The target is a cupin type-2 domain-containing protein from Pseudomonadota.

Target sequence: MLLHKNIKIERIISKGHTSPKTAWYDQKENEWVIVLEGAGSILFENGAEFNLKKGDYLNIPARTRHKVTRTDPDNITIWLAIHYW

Starting binder, the first working design: GRRPAALFSERDQERFARSLTRVRRRYRERNGTLTSSDVEELYSALARLFPGLSESERLRLAAALVALIRADPRASAKLRGKKFFRYRTTMTFD

Computed backbone of the complex, before any changes:
């Protein structure tokens, strides 16, 4: 059983934002992320891409390179991210 | 038997996602009102997802989620009129 004693919560609000083309997030923390409103896409370094809409979520393990390739340019997108370690 | 390496069951993740979505929807439908039942729903789903947290940590996390739900991004003057943006609000345990 794995126990995590550290949690950080972020709400991220974006409209049309994408990650820089050559940059990847490569975090030491695990991240559980859900789209609460709008839509966005997350691309992993291995080429897997997930198009997330309201209610869709991903668990992104620590040190897993990923980036945001799309958020809806016409409406706000609200992400809730739980970082845990 | 061997302890699973997975941090979250699919069932627990889905319950948490549904609880977040449902509580947020009720908040909007009730003109910005959250009940103790709404908070209890978030706490229960959270407790299943993070069983290693203490009761006080779970309560603080549930309260942080409520605060994030209550913060209406559309009311912010800083976002008005902007075509492209990213804005982050962070809550941490102390």
């Amino acid at each position: 059983m794995l126990l995590h004693k550290n949690i950080k919560i972020e709400r991220i609000i974006s409209k049309g934002h994408t990650s820089p083309k050559t940059a990847w997030y490569d975090q030491k923390e695990n991240e559980w992320v859900i789209v609460l409103e709008g839509a966005g896409s997350i691309l992993f370094e291995n080429g897997a891409e997930f198009n997330l809409k309201k209610g869709d979520y991903l668990n992104i393990p620590a040190r897993t390179r990923h980036k945001v390739t799309r958020t809806d340019p016409d409406n706000i997108t609200i992400w809730l991210a739980i970082h845990y370690w | 038997g061997r302890r699973p390496a997975a941090l979250f069951s699919e069932r627990d993740q889905e319950r948490f996602a549904r609880s977040l979505t449902r509580v947020r929807r009720r908040y909007r439908e009730r003109n910005g009102t959250l009940t103790s039942s709404d908070v209890e729903e978030l706490y229960s789903a959270l407790a299943r997802l993070f069983p290693g947290l203490s009761e006080s940590e779970r309560l603080r996390l549930a309260a942080a989620l409520v605060a994030l739900i209550r913060a209406d991004p559309r009311a912010s003057a800083k976002l008005r009129g902007k075509k492209f943006f990213r804005y982050r609000t962070t809550m941490t345990f102390d």

No laboratory binding data stand behind these notes: the structures and the outcomes alike are computed predictions.

## Candidate 1

The edit is Q13→E / L53→I / F85→L / R88→Y, touching helix 1, a loop and strand 1 of the binder. It comes out behind the working design in the prediction, so none of it is kept. In the working design, binder Q13 hydrogen-bonds to the target's W32, L53 packs against I7, F85 covers I13, S14, K15 and I76, and R88 forms a salt bridge with E10. After the edit, E13 bonds to N59 instead, I53 has little to touch, and L85 keeps only a backbone pairing, now with I13. Y88 still lies against K8 and E10 but carries no charge to answer E10, which may be part of the cost. The whole pose also shifts.

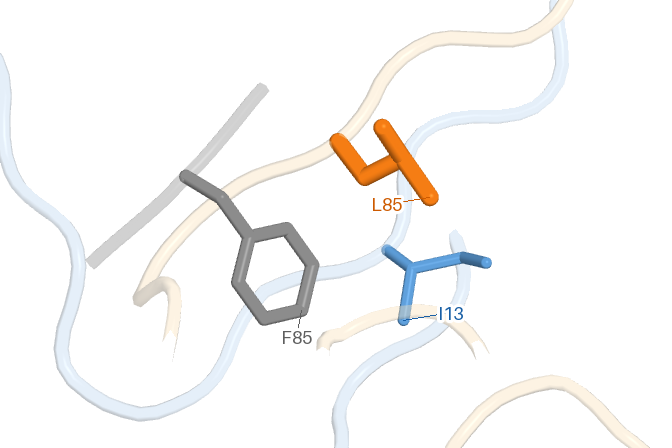
Close-up of F85→L, old side chain gray, new one orange and the target's I13 blue, with the old binder laid onto the new pose. Only one of the repeated predictions is pictured each time, with dashes for its possible hydrogen bonds; some don't hold up in repeat predictions, and the text doesn't count them.

## Candidate 2

Next comes E14→N / A17→G / L53→F / F93→S, two edits in helix 1, one in a loop and one in strand 1. The candidate scores far below the working design, which stands unchanged. Before the edit, binder A17 sits against the target's W32 and Y57, L53 and F93 both rest on I7, and E14 has only a marginal contact with Y57. Afterward the model finds no placement it can trust, so new contacts cannot be read. Glycine loosens helices and serine is a poor match for greasy I7; either may contribute, but the edits are not separated.

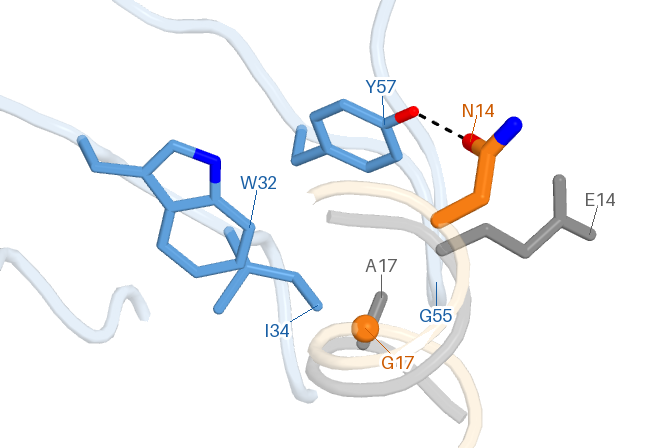
Close-up of A17→G and E14→N, with the target's W32, I34, G55 and Y57.

## Candidate 3

The edit L20→P / K83→R / F84→E changes the middle of helix 1 and the loop leading into strand 1. It is predicted to be strongly harmful, and the working design stays. Binder L20 had packed on the target's I34 and L80, F84 on G16, and K83 had grazed K15 and P73. With the edit, the predicted complex loses any dependable arrangement. Proline inside a helix interrupts its backbone hydrogen bonding, a likely reason, though the other two edits could also matter.

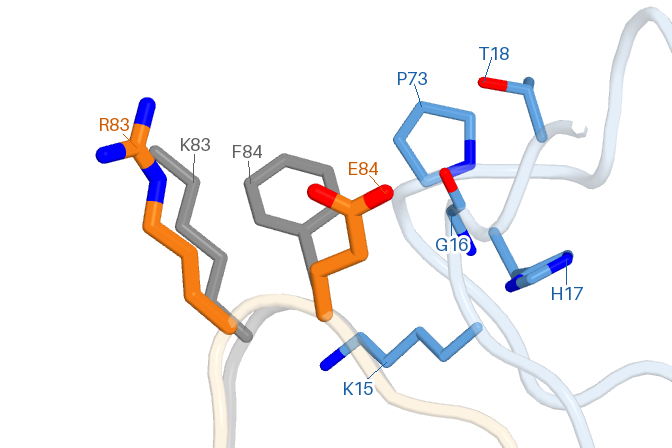
Close-up of F84→E and K83→R, with the target's K15, G16, H17, T18 and P73.

## Candidate 4

Here the edit is F8→N / A17→W / R24→Y / F84→Y. The candidate falls far behind in the prediction, and nothing is carried forward. Binder F8, in a loop, had covered the target's W32, N59 and Y84; N8 holds none of them steadily. In helix 1, W17 keeps W32 and Y57 and adds I34, while Y24 still lies on L36 and E37 but gives up R24's salt bridge with E37 and its hydrogen bond to the L36 backbone. Y84 moves from G16 to H17. The loss of greasy cover at position 8 and of charge at position 24 plausibly outweighs the extra tryptophan contact.

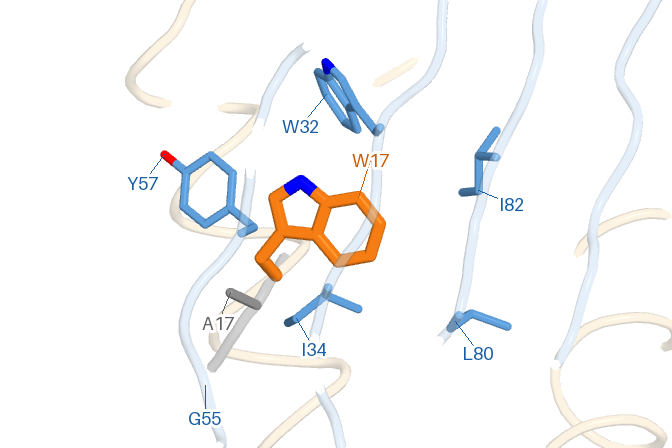
Close-up of A17→W, with the target's W32, I34, G55, Y57, L80 and I82.

## Candidate 5

The edit L7→W / Q13→K / E14→F works on the binder's first loop and the start of helix 1. It scores far below the working design, which is retained. L7 had touched the target's L2, N30 and Y84; W7 touches H4 and Y84. K13 packs on W32 and N59 but lacks Q13's hydrogen bond to W32, and F14 gains a firm contact with Y57. Nearby, F8 loses N59, and L20 trades I34 for L36. Contacts are exchanged more than lost, so they do not fully explain so large a drop.

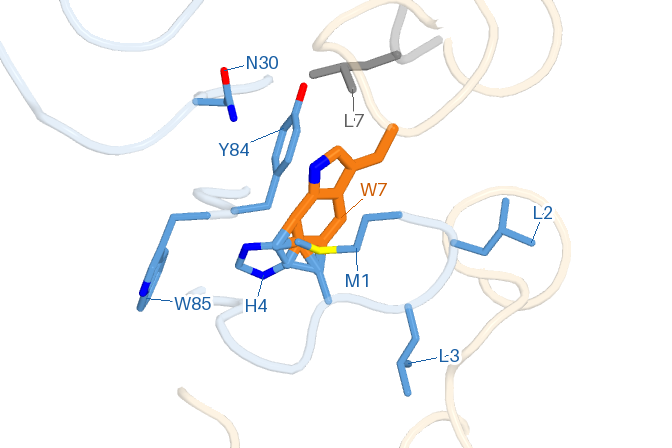
Close-up of L7→W, with the target's M1, L2, L3, H4, N30, Y84 and W85.

## Candidate 6

This candidate carries P4→L / L65→V / P73→L / F85→Y, spread over a loop, helix 3 and strand 1. It is predicted to be harmless, roughly level with the working design, and is not adopted. Position 4 has no steady contact before or after. V65 only brushes the target's I9, where L65 had packed on I9 and L80; L73 loses I13 and I78; Y85 gives up its side-chain packing and pairs by backbone with I13 instead of K15. The pose shifts, and new contacts, including L20 on W32 and F84 on H17, may offset those losses.

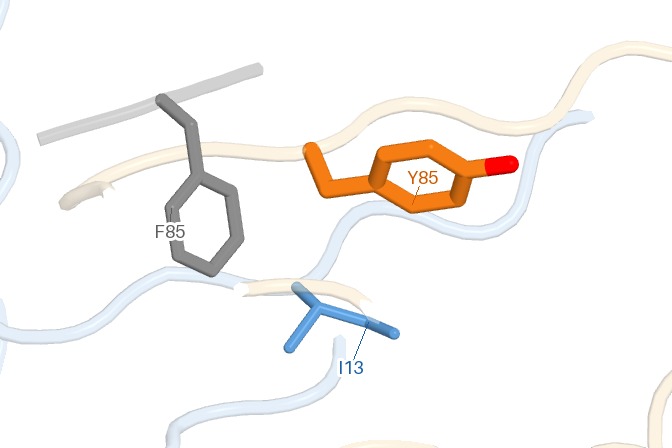
Close-up of F85→Y, with the old binder laid onto the new pose and the target's I13.

## Candidate 7

The edit is F16→I / L20→W in helix 1, with P73→Y in helix 3. The prediction puts it far behind, so the working design does not change. Beforehand, binder F16 packs on the target's W32 and I82, L20 on I34 and L80, and P73 on I13 and I78. Afterward no arrangement is reliable enough to interpret. Two of the three replacements are much bulkier, and crowding is a possible cause, but the prediction cannot confirm it.

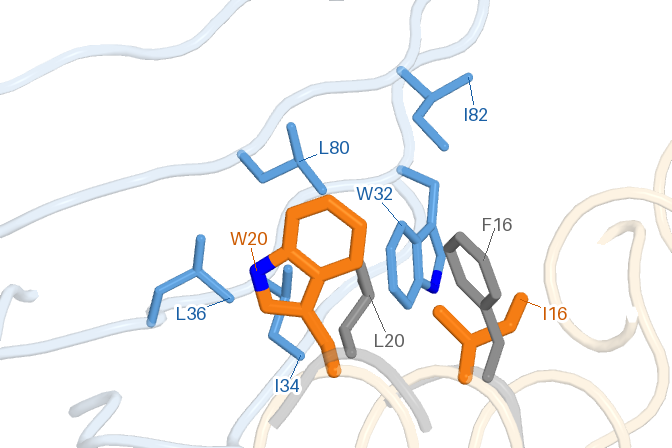
Close-up of L20→W and F16→I, with the target's W32, I34, L36, L80 and I82.

## Candidate 8

F8→L / E14→D / F16→Y / K83→R is the next edit. It is predicted to be highly harmful, and all four changes are dropped. In the working design, F8 and F16 both lean on the target's W32, with F8 also reaching N59 and Y84 and F16 reaching I82; E14 and K83 contribute little. The new complex has no trustworthy pose. Y16 would bring a polar hydroxyl toward a greasy patch, which may hurt, but nothing here separates it from the other edits.

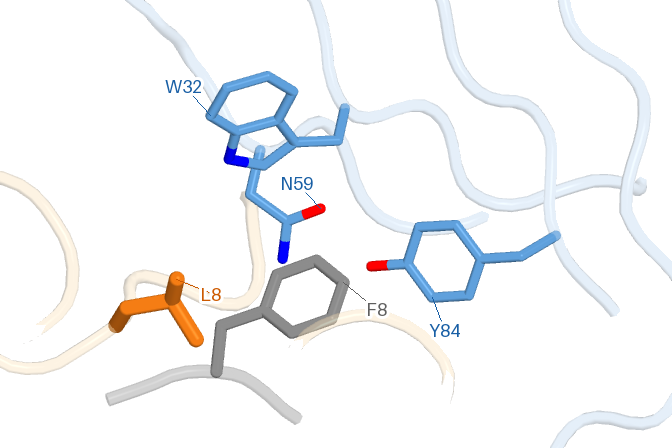
Close-up of F8→L, with the variant laid onto the earlier design's pose and the target's W32, N59 and Y84.

## Candidate 9

The edit A71→D / T90→N pairs a helix 3 position with one in strand 1. It comes out behind the working design, which remains in place. D71 keeps the backbone hydrogen bond to the target's R11 and adds a salt bridge with it. N90, however, has no steady contact, where T90 had packed on K8 and E10 and hydrogen-bonded to E10. F84 also leaves G16, and F85 loses I76 and its backbone pairing with K15. The gain at R11 apparently does not pay for the contacts lost along the strand.

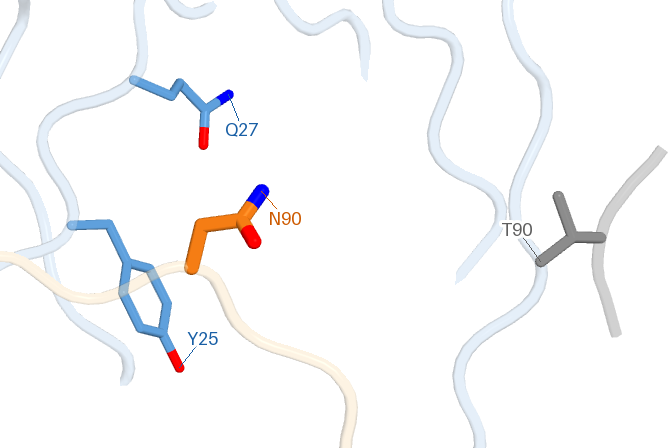
Close-up of T90→N, with the old binder laid onto the new pose and the target's Y25 and Q27.

## Candidate 10

Two helix 3 positions change in L61→M / A75→D. The candidate comes out ahead in the prediction, and both edits enter the working design. M61 packs on the target's I7 and I9 just as L61 did, and position 75 has no steady contact before or after. Elsewhere, A6 and F8 gain backbone hydrogen bonds to Y84 and N59, and E10 bonds to Y57, while L7 loses L2 and Y84. The edited residues' own contacts do not explain the improvement.

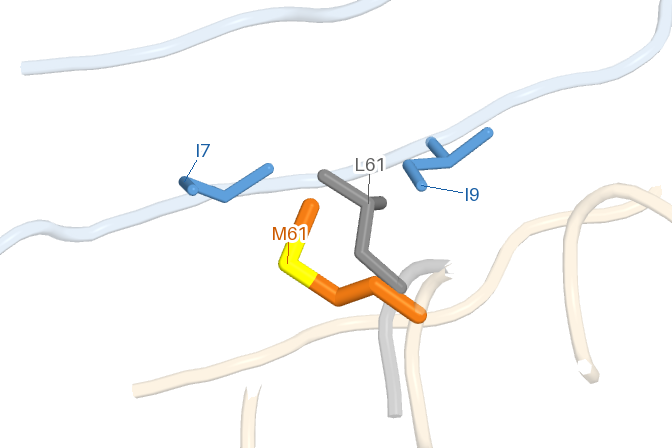
Close-up of L61→M, with the target's I7 and I9.

## Candidate 11

Built on that design, the edit is A6→G / E14→R / G52→A / E57→I. It scores above the working design, and all four changes are kept. G6 loses A6's backbone hydrogen bond to the target's Y84 and only grazes N59; R14 touches Y57 as lightly as E14 did. In the loop before helix 3, A52 now packs on L3, and I57 comes near K5. F84 also reaches H17. The small greasy contact at position 52 may help, but the gain belongs to the group.

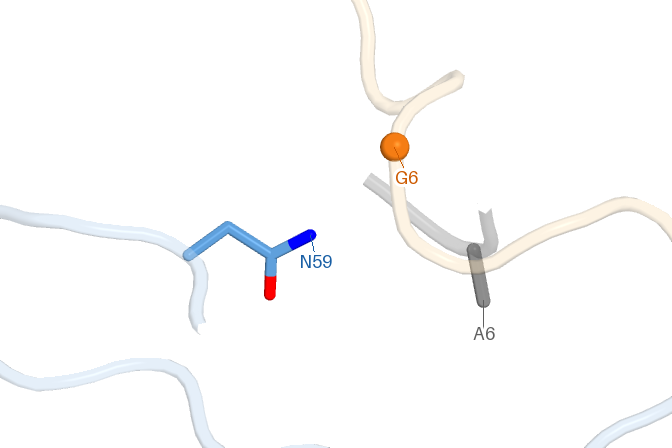
Close-up of A6→G, with the old binder laid onto the new pose and the target's N59.

## Candidate 12

The edit R24→G / R28→Q / F50→G / R74→H removes three arginines and a phenylalanine. It is predicted to be severely harmful, leaving the working design as it was. R24 had bridged the target's E37 and bonded to the L36 backbone, and F50 had packed on I7, I82 and Y84; both glycines hold nothing steadily. H74 keeps I76 but loses R74's salt bridge with E37. Q28 does gain a hydrogen bond to E37. The likely reason is the combined loss of positive charge near E37 and of greasy bulk at position 50.

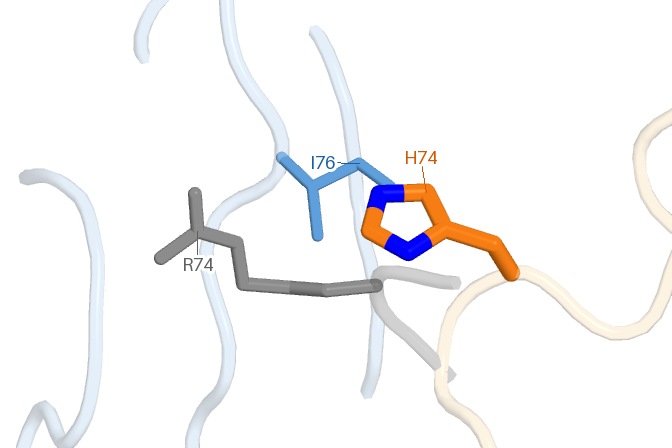
Close-up of R74→H, with the old binder laid onto the new pose and the target's I76.

## Candidate 13

Now the edit is F8→L / S76→V / Y87→V. It is predicted to be helpful, and the three changes join the working design. L8 covers the same target residues as F8: W32, N59 and Y84. V76, in helix 3, now packs on I76, where S76 had no steady contact. V87 keeps the backbone pairing with I13, though not Y87's side-chain packing. Unedited D72 and D75 now form salt bridges with R11, while L68 and A71 lose backbone hydrogen bonds to it. Greasy V76 against greasy I76 is a reasonable partial explanation.

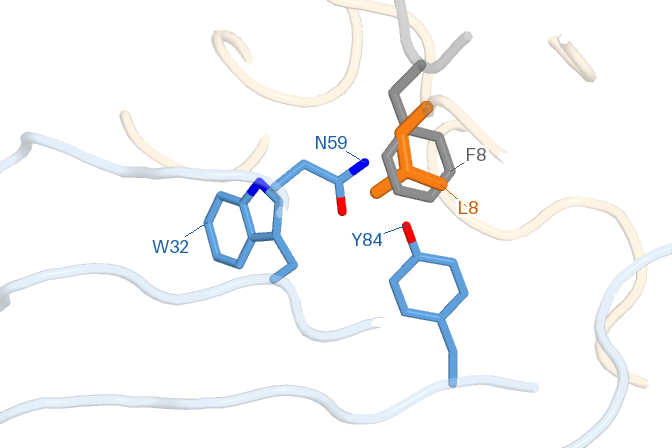
Close-up of F8→L, with the target's W32, N59 and Y84.

## Candidate 14

The next edit, A52→L / D72→Q / F85→A / V87→M, scores far below the working design and is set aside. L52 loses A52's contact with the target's L3. Q72 barely reaches R11, ending D72's salt bridge and its packing on I78. A85 keeps the backbone pairing with K15 but none of F85's cover over I13, S14, K15 and I76, while M87 still pairs with I13. The pose moves, and R28 loses its salt bridge with E37. Less greasy surface at 85 and a missing charge at 72 both fit the drop.

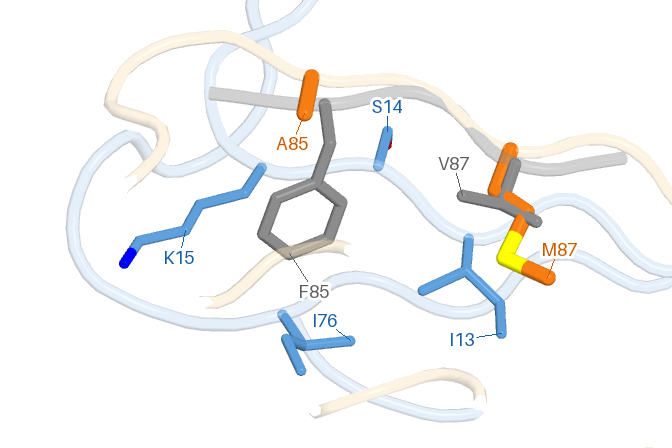
Close-up of F85→A and V87→M, with the target's I13, S14, K15 and I76.

## Candidate 15

With L20→A / D72→N, the candidate falls behind in the prediction, and the working design holds. A20 is too small to keep L20's packing on the target's W32 and L80, and only grazes L36. N72 has no steady contact, so the salt bridge with R11 goes, as does the one from D75. R24 also loses L36. L68 gains contacts with I9, R11 and L80, but these seem not to compensate for the missing bulk and charge.

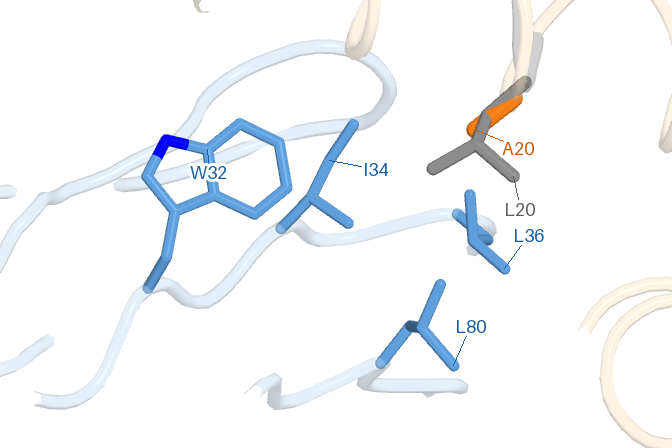
Close-up of L20→A, with the target's W32, I34, L36 and L80.

## Candidate 16

The edit G6→S / A17→P / F85→L spans the first loop, helix 1 and strand 1. It is predicted to be very harmful, and none of it is retained. P17 still packs on the target's W32 and Y57, but its neighbors suffer: L8 leaves W32, and Q13 loses both packing and hydrogen bond there. L85 merely skims I13 and S14. S6 remains marginal. A proline-disturbed helix would fit the losses around W32, though the other edits are not ruled out.

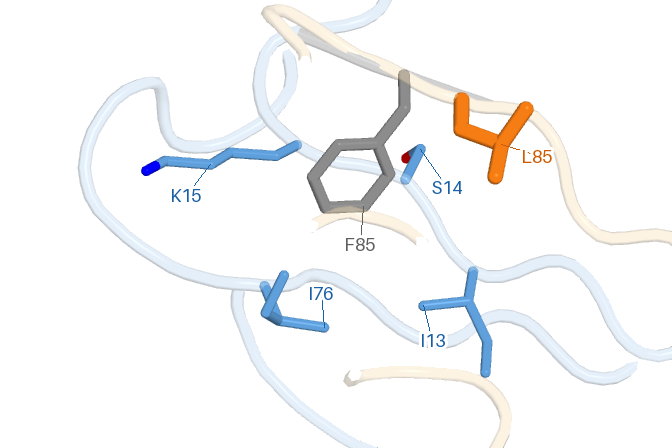
Close-up of F85→L, with the target's I13, S14, K15 and I76.

## Candidate 17

This one edits Q13→E / A17→V / A52→R. It lands far behind in the prediction, so the working design is unchanged. Locally, little looks wrong: E13 keeps its hydrogen bond to the target's W32, V17 adds I34 to W32 and Y57, and R52 still packs on L3. Farther away, D72 loses its salt bridge with R11 and its packing on I78, and F85 leaves I76. The edited positions' own contacts do not explain the size of the drop.

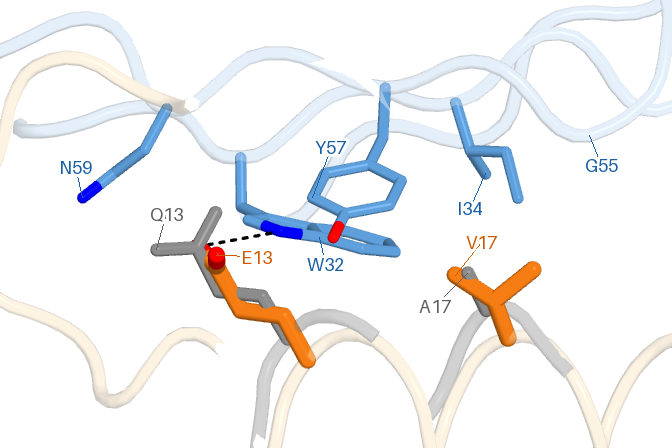
Close-up of A17→V and Q13→E, with the target's W32, I34, G55, Y57 and N59.

## Candidate 18

The edit is L68→K in helix 3 with K83→D in the loop before strand 1. It scores far below the working design and is not adopted. L68 had packed on the target's R11; K68 turns up against L80 instead. D83 only grazes H17, much as K83 had grazed K15 and P73. R86 gains a salt bridge with E10, but L65 loses L80, F84 loses G16, and F85 loses its backbone pairing with K15. Placing a positive lysine near positive R11 is a plausible part of the problem.

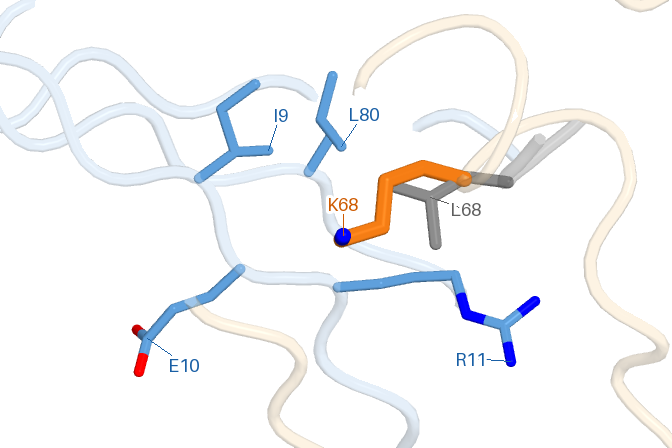
Close-up of L68→K, with the target's I9, E10, R11 and L80.

## The final design and what the target wants

The best design overall is the one reached at candidate 13, carrying the edits from candidates 10, 11 and 13. It is predicted to be far better than the starting binder.

Final binder: GRRPAGLLSERDQRRFARSLTRVRRRYRERNGTLTSSDVEELYSALARLFPALSESIRLRMAAALVALIRADPRDVAKLRGKKFFRVRTTMTFD

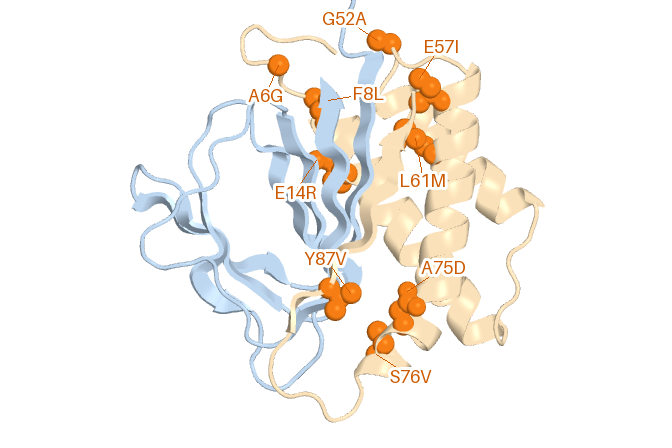
The whole final complex, target pale blue and binder pale orange, with the side chains that differ from the start as orange spheres.

The predictions favor a binder that does three things. First, it pairs its last strand, positions 85 to 93, with the target's strand from I7 to K15. F85 there wants to stay large and aromatic: tyrosine came out level, while leucine and alanine appeared only in losing groups.

Second, it covers the greasy patch around W32, Y57, I82 and Y84. Position 8 accepts phenylalanine or leucine, although leucine also appeared in one failed group; asparagine lost the contacts. F16, L20 and F50 supply bulk, and every replacement tried at them sat in a losing group. A17 is best left small but not glycine: glycine, valine, tryptophan and proline all fell far behind, always alongside other edits.

Third, it matches charge. Arginine at 24 faces E37, R88 faces E10, and acids at 72 and 75 face R11. Removing the charge at 24, 72 or 88 accompanied a worse prediction each time, and so did lysine at 68, near R11. An added acid is no guarantee, since A71→D gained a salt bridge in a candidate that still lost ground.

What to avoid, then, is proline within helix 1, polar side chains on the greasy patch, and lost bulk at 20, 50 or 85. Because nearly every edit came in company, these remain leanings for single positions, not proofs.